# Substitutions in a minibinder directed at a Sphingomonas DUF2384 protein

The target was a DUF2384 domain-containing protein from an unclassified Sphingomonas, and the sequence used may represent a single domain of it. The site was a mostly helical surface near the N-terminal segment, with hydrophobic side chains bordered by charged, mainly basic ones.

Target sequence: MSNQALLRDFAPAALRAFWRIANRWKINEQQQMLVLGINDWAILQTWRSGDVEYLPNETTIRLSHVFGIFKAINTLLRKPGAADDWLWKSNEAPFLSGQSAMQKMLSGRLGDLEEVRRYLDSELGS

Starting minibinder (64 residues): EDEDEDEDEDETEEERERRRKYEKLLKKAKKAAEKLVDGIDNGDNVISDEAFDAIDEFVKFAQQ

Predicted starting complex, target first:
């Protein structure tokens, strides 16, 4: 089994998960680009069609944070819709200072995704 | 030292070990991503700690 085959299999599966999460979170395609760290609409459309061989390293890191955020918030808040609602509500946690977690996640900065992920992991009590 | 017993291997031992670990972690991360997709499609928001750790470990390894 070649490295190319494994890379091709991971990238499409990761993006399929992301499209589902993005739909749950109700973020539009421009917001999806900010989260993925891409600035070319044609790249997004190509990936949404399933035509992807591998992801840029930064996009892979961003996706790991997205999956971690999704896992953490749905573990903390089990009531239907509560996890998704929490991400959009304004929040007085110091690192958010009245913004929502989603506003921070949509900044386009990798470090902001990481901060949200770290906050939620801390809330899990690990 | 152009000549070595393992002429088919231009990599150092460290490079070979890294490549093997990369392949192993990537295979696990792919399976974890597939389980996440299946979970969401089935109305479950559950990703096991083991599955998520596989993705996380791969991504951390790939950064180094």
């Amino acid at each position: 089994m070649s490295n190319q085959a494994l890379l091709r299999d991971f990238a499409p599966a990761a993006l399929r998960a992301f499209w589902r999460i993005a739909n749950r979170w109700k973020i539009n395609e421009q917001q999806q680009m900010l989260v993925l760290g891409i600035n070319d609409w044609a790249i997004l459309q190509t990936w949404r069609s399933g035509d992807v061989e591998y992801l840029p390293n930064e996009t892979t890191i961003r996706l790991s944070h997205v999956f971690g955020i999704f896992k953490a918030i749905n573990t903390l808040l089990r009531k239907p819709g509560a996890a998704d609602d929490w991400l959009w509500k304004s929040n007085e946690a110091p690192f958010l200072s009245g913004q929502s977690a989603m506003q921070k996640m949509l900044s386009g900065r990798l470090g902001d995704l990481e901060e949200v992920r770290r906050y939620l992991d801390s809330e899990l009590g690990s | 030292e152009d000549e070595d017993e393992d002429e088919d291997e231009d990599e150092t031992e460290e490079e070979r070990e890294r490549r093997r670990k990369y392949e192993k972690l990537l295979k696990k991360a792919k399976k974890a991503a597939e389980k996440l997709v299946d979970g969401i499609d089935n109305g479950d928001n559950v990703i096991s700690d083991e599955a998520f750790d596989a993705i996380d470990e791969f991504v951390k390894f790939a950064q180094q």

In the starting design, two binder helices and their connecting loop covered target F10, A17, F67 and F70 and reached target R20, R24, K71 and R117. All structures and effects described here were computed, and none was confirmed by experiment. Each step altered the binder and was compared with the parent sequence, meaning the best design up to that point.

## Step 1: N45D

Binder N45, in the connecting loop, hydrogen-bonded to target R24 and lay against F70 and N74. With aspartate there, predicted binding was unchanged. D45 formed a salt bridge with target R24 but gave up the packing, so gain and loss may have cancelled. The starting design remained the parent sequence.

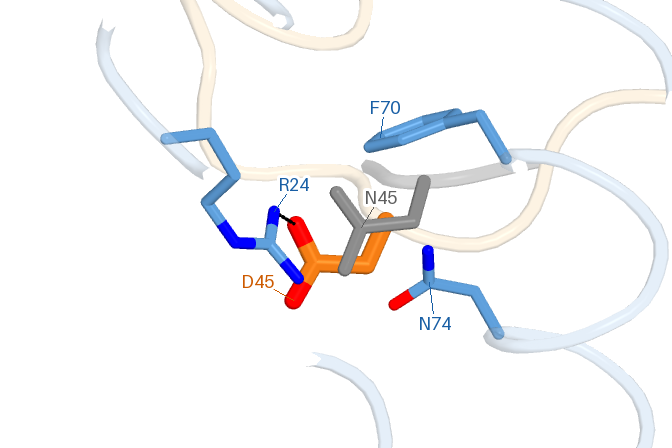
N45D beside target R24, F70 and N74, with the old side chain in gray, the new one in orange and target residues in blue. Throughout, dashed lines are the polar contacts of just the one model drawn; only those that persist from model to model count as bonds in the text.

## Step 2: A62L

Binder A62, in helix 2, only grazed target N57. The leucine variant performed about equally in silico and was not retained. L62 merely brushed target N57 and T60, suggesting that the position was too peripheral for extra hydrophobic bulk to matter.

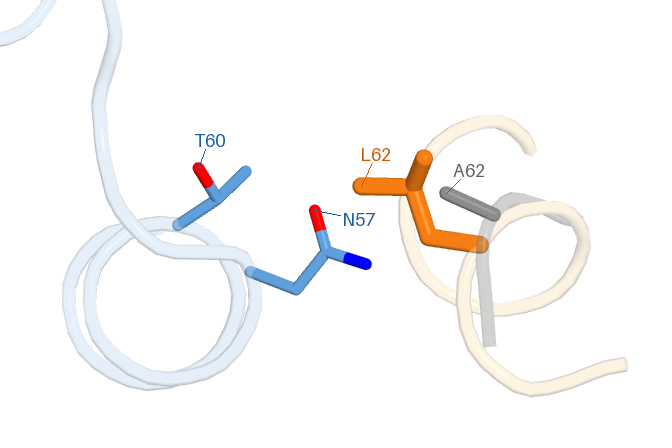
A62L with target N57 and T60.

## Step 3: D6E/L26R

Binder D6, in an N-terminal loop, had no stable target contact, while L26 in helix 1 rested on target L6, L7 and F10. The pair was predicted to boost binding and became the parent sequence. Binder E6 stayed out of the interface, whereas R26 exchanged the hydrophobic contacts for a salt bridge with target D9. That charge pairing was the likelier cause, although the substitutions were not tested separately.

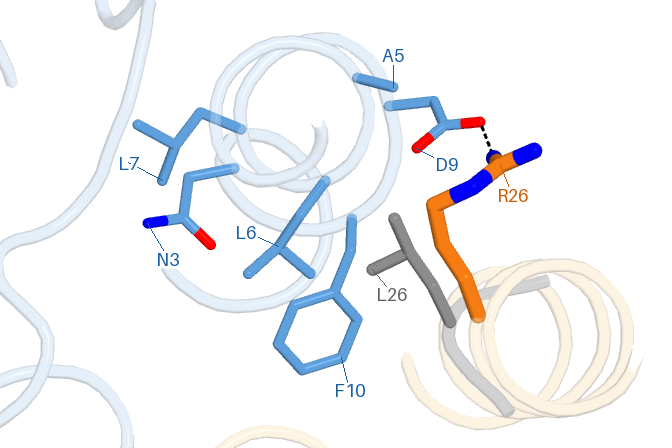
L26R with target N3, A5, L6, L7, D9 and F10.

## Step 4: V37W

Binder V37, in helix 1, sat against target R16, A17 and R20. Tryptophan underperformed severely in silico and was discarded. The variant could not be placed on the target with confidence, so its contacts were unknown. A bulky indole probably did not fit where a compact valine had approached the target helix closely.

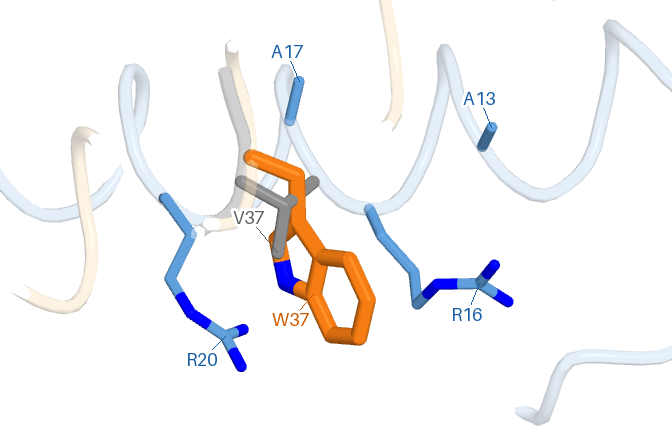
V37W with target A13, R16, A17 and R20.

## Step 5: L36I

Binder L36, in helix 1, contacted target A17, F67 and F70. Isoleucine improved predicted binding and was carried forward. Of those partners I36 kept only A17. The salt bridge from binder D56 to target R117 also disappeared, as did the packing of binder V59 and Q63 on target I61. The β-branched side chain may have let the helices settle differently, but the contacts did not explain the gain.

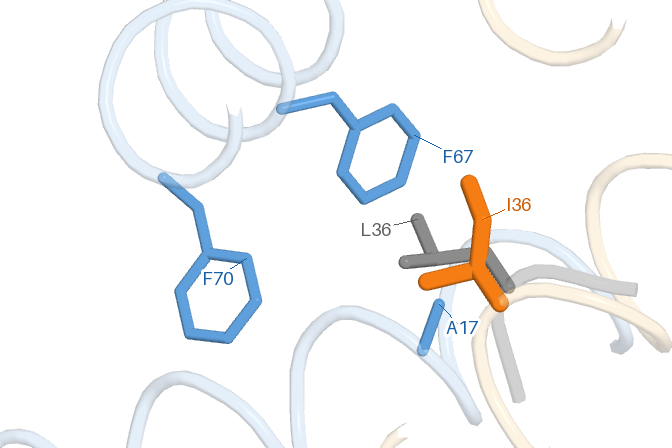
L36I with target A17, F67 and F70.

## Step 6: D49E/I55Q

In helix 2, binder D49 formed a salt bridge with target K71, and I55 lay on target F10 and F67. Replacing both was expected to hurt binding greatly, and the parent sequence was kept. E49 still touched target K71 but without the salt bridge. Q55 stayed against both phenylalanines and hydrogen-bonded to target S64. The missing ion pair, a polar amide in an aromatic patch, or both could have been responsible.

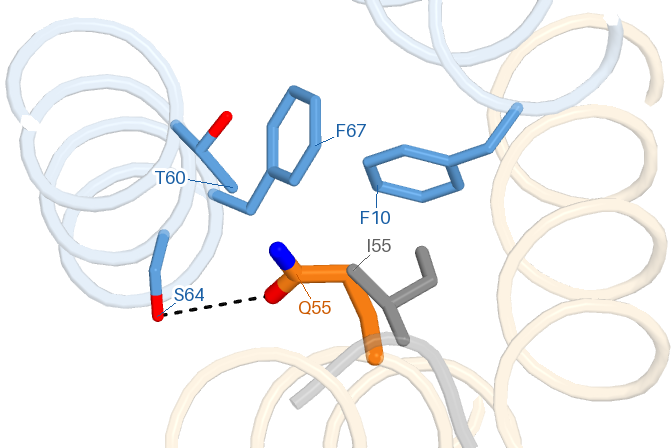
I55Q with target F10, T60, S64 and F67.

## Step 7: Y22I/I40E

In helix 1, binder Y22 hydrogen-bonded to the backbone of target L6 and leaned on R8, while I40 contacted target R20 and F70. Predicted binding was sharply reduced, and the pair was dropped. I22 packed against target L6 but had no hydroxyl to bond with it. E40 gained a salt bridge to target R24 and left F70. The new ion pair apparently could not offset the losses, though neither substitution was isolated.

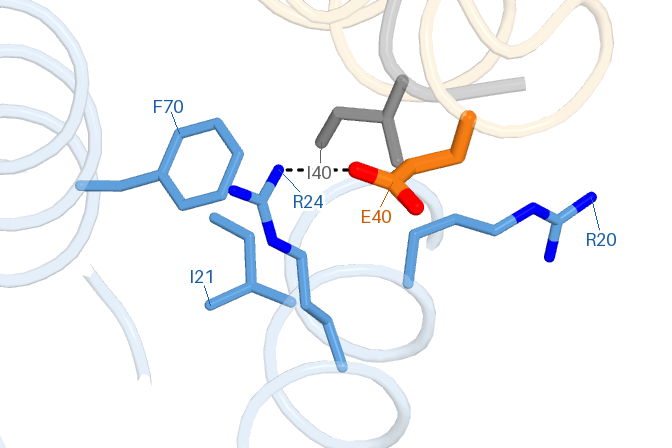
I40E with target R20, I21, R24 and F70.

## Step 8: S48H/F58A

Binder S48, in the connecting loop, skimmed target K71, and F58 in helix 2 packed against target L7 and F10. This variant underperformed the parent sequence by a wide margin in silico and was set aside. H48 found no lasting partner, and A58 scarcely reached target L7. Removing the aromatic ring probably left a hydrophobic patch poorly covered, although the histidine may also have contributed.

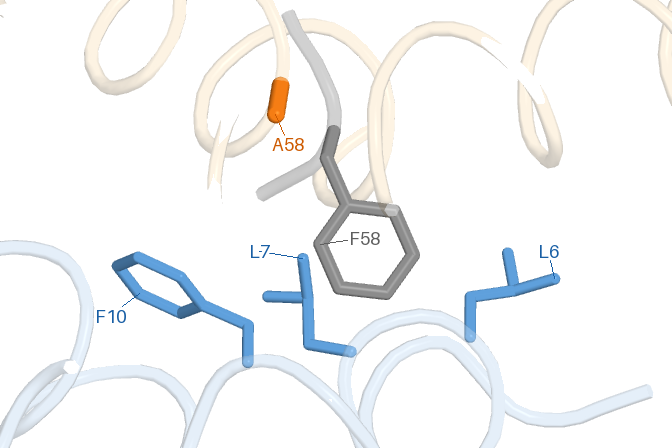
F58A with target L6, L7 and F10.

## Step 9: E6D/R26L

This step reversed step 3 while retaining binder I36. Binder E6 had no stable contact, and R26 lay along target R8 and paired with D9. The reversal was predicted to diminish binding and was not adopted. Binder D6 remained free, and L26 returned to target L6 and F10. Salt bridges from binder R26 and K30 to target D9, and from binder E34 to target R16, were lost. This supported the inference that arginine suited position 26 better than leucine.

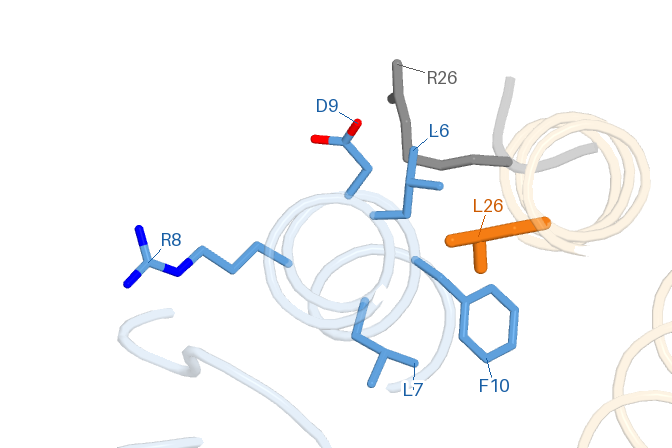
R26L with target L6, L7, R8, D9 and F10.

## Step 10: E23Q/F58L

Binder E23, in helix 1, formed a salt bridge with target R8, and binder F58 covered target L7 and F10. Together the substitutions caused a large drop in predicted binding, so the parent sequence stood. Neutral Q23 only grazed target L6, and L58 kept target F10 but lost L7. As in step 8, a smaller residue at position 58 may have covered too little, but the lost charge pair was also a plausible cause.

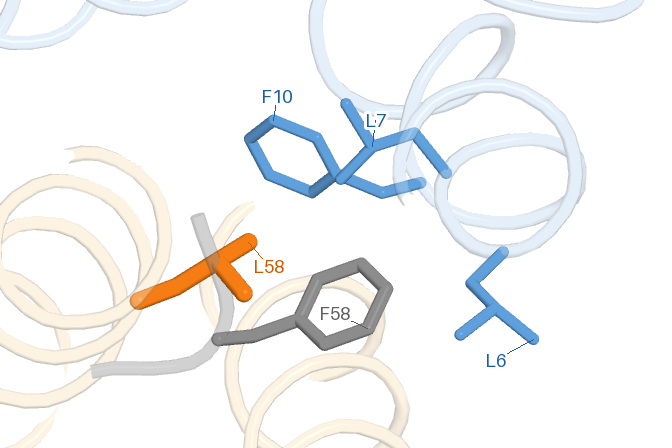
F58L with target L6, L7 and F10.

## Step 11: E34Y

Binder E34, in helix 1, was paired with target R16. Tyrosine was expected to hurt binding substantially and was rejected. Y34 rested on target A13, with no charge to offer the arginine. Binder Y22 also lost its hydrogen bond to target L6, and binder K30 its salt bridge to target D9. Loss of the acid, perhaps compounded by the ring's bulk, seemed to unsettle helix 1.

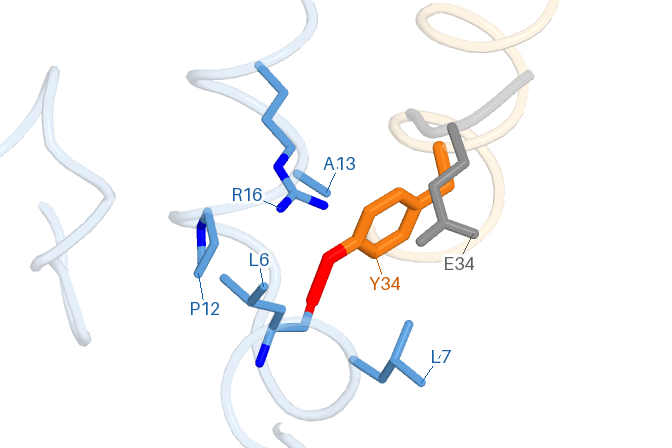
E34Y with target L6, L7, P12, A13 and R16.

## Step 12: E34D

Binder E34, the partner of target R16, was next shortened to aspartate. Predicted binding was essentially the same, and glutamate was retained. D34 preserved the salt bridge, although binder K30 lost its own with target D9 and lay near the like-charged target R16. Taken with step 11, this suggested that negative charge mattered more here than side-chain length.

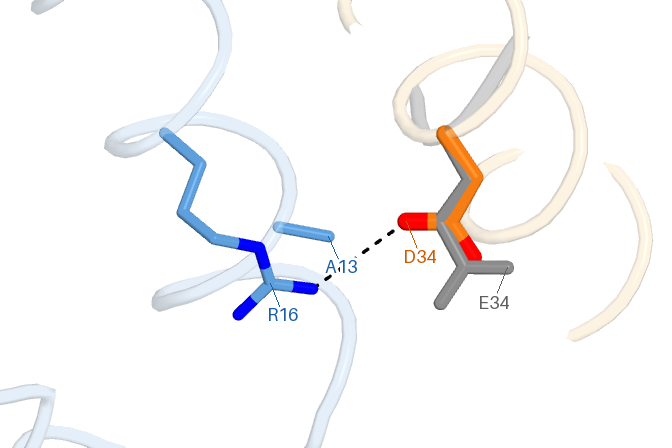
E34D with target A13 and R16.

## Step 13: F52Y

Binder F52, in helix 2, was set against target F67, G68, K71 and R117. Tyrosine neither outperformed nor underperformed it in silico, leaving the parent sequence in place. Y52 kept that packing and added hydrogen bonds to target S64 and R117. These may only have repaid the cost of taking the hydroxyl out of water.

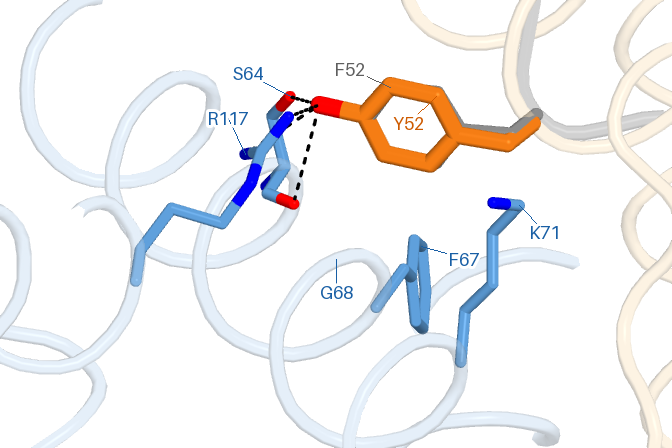
F52Y with target S64, F67, G68, K71 and R117.

## Step 14: A62G

In the parent sequence, binder A62 lightly brushed target A5, L6 and L7. Glycine made no appreciable difference to predicted binding and was not carried forward. G62 had no persistent contact, while nearby binder V59 shifted from target F10 to I61 and S64. As step 2 had suggested, this side chain appeared to contribute little.

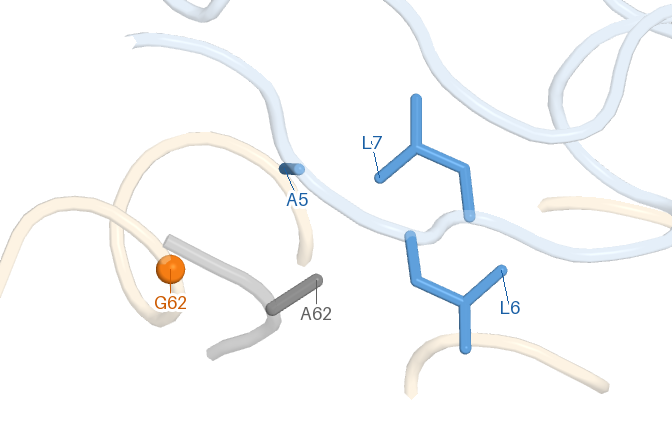
A62G with target A5, L6 and L7.

## Step 15: A33S

Binder A33, in helix 1, fitted against target F10 and A13. Serine was expected neither to help nor to hurt, and alanine was kept. S33 held target A13 but no longer packed on F10. It was probably small enough to preserve the close approach of the helices.

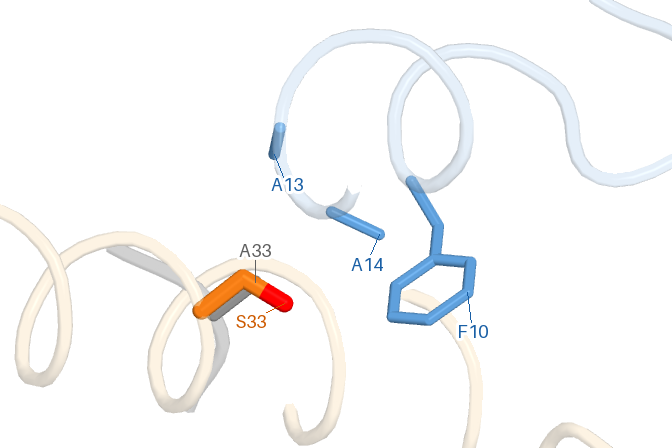
A33S with target F10, A13 and A14.

## Step 16: Y22L/N45D

Binder Y22 engaged the backbone of target L6 and the side chain of R8, while binder N45 contacted target R24, F70 and N74. The double variant underperformed in silico and was not kept. L22 made no stable contact, and D45 only skirted target N74 and P80, without the salt bridge seen in step 1. The earlier neutrality of N45D cast suspicion on the loss of tyrosine, but that comparison involved a different parent sequence.

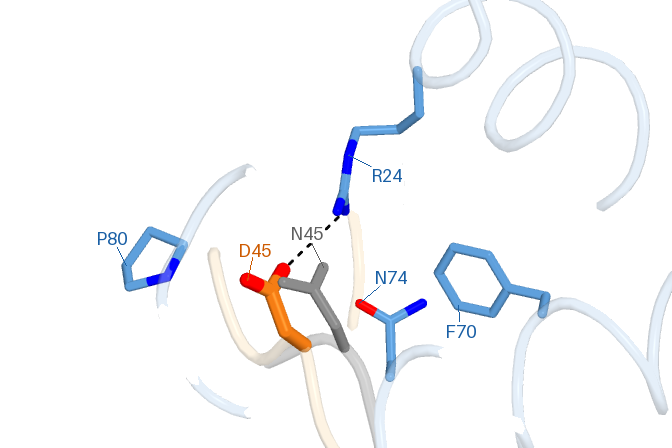
N45D with target R24, F70, N74 and P80.

## Step 17: R26K/A62D

Binder R26 contacted target R8 and paired with D9, while binder A62 was marginally in touch with target A5, L6 and L7. The combination was predicted to diminish binding markedly and was discarded. Despite its positive charge, K26 packed on target F10 instead of pairing with D9, and D62 just reached target N57. Lysine may have lacked the reach and geometry of arginine, although a penalty from the new acid could not be excluded.

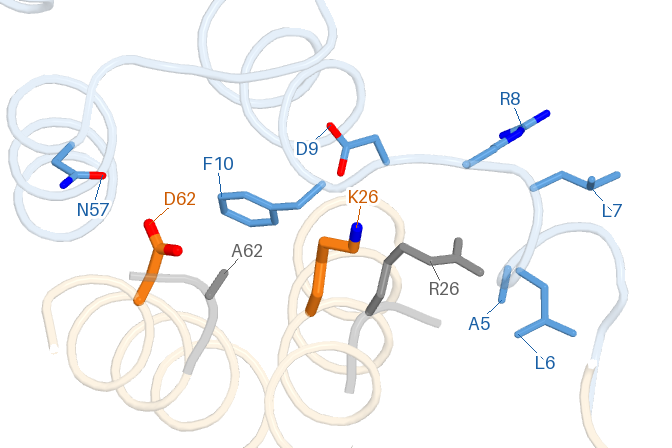
R26K/A62D with target A5, L6, L7, R8, D9, F10 and N57.

## Final design

The best design was the D6E/L26R/L36I variant obtained at step 5. It far outperformed the starting design in silico, and its interface was modelled with confidence.

Final sequence: EDEDEEEDEDETEEERERRRKYEKLRKKAKKAAEKIVDGIDNGDNVISDEAFDAIDEFVKFAQQ

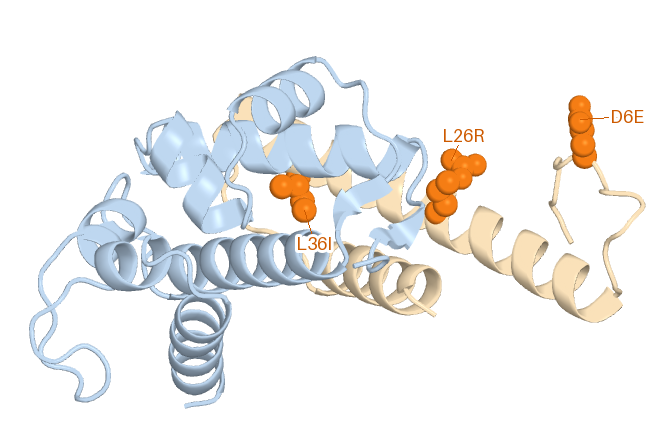
The final complex, with the target in pale blue, the binder in pale orange and the side chains differing from the start as orange spheres.

## What the predictions favored at this site

The predictions favored a closely fitted hydrophobic center. On helix 1, this meant a small residue at binder position 33, isoleucine over leucine at 36, and compact valine rather than tryptophan at 37. Phenylalanine or tyrosine served at binder position 52, facing target F67. Binder I40 on target F70, I55 on target F10 and F67, and F58 on target L7 and F10 completed the center, although these were replaced only in paired substitutions.

Around it, the predictions favored complementary charges, especially arginine at binder position 26 for target D9 and either acid at 34 for target R16. Binder E23, D41 and D49 paired with target R8, R20 and K71, respectively, and binder Y22 bonded to the target backbone, but their individual contributions were not established. Position 62 tolerated leucine or glycine.

The changes to avoid, as modelled, were bulky aromatics at binder positions 34 and 37 and, less certainly, smaller residues at 58, polar ones at 40 or 55, and replacement of Y22 or R26. An added salt bridge or hydrogen bond did not by itself ensure better predicted binding.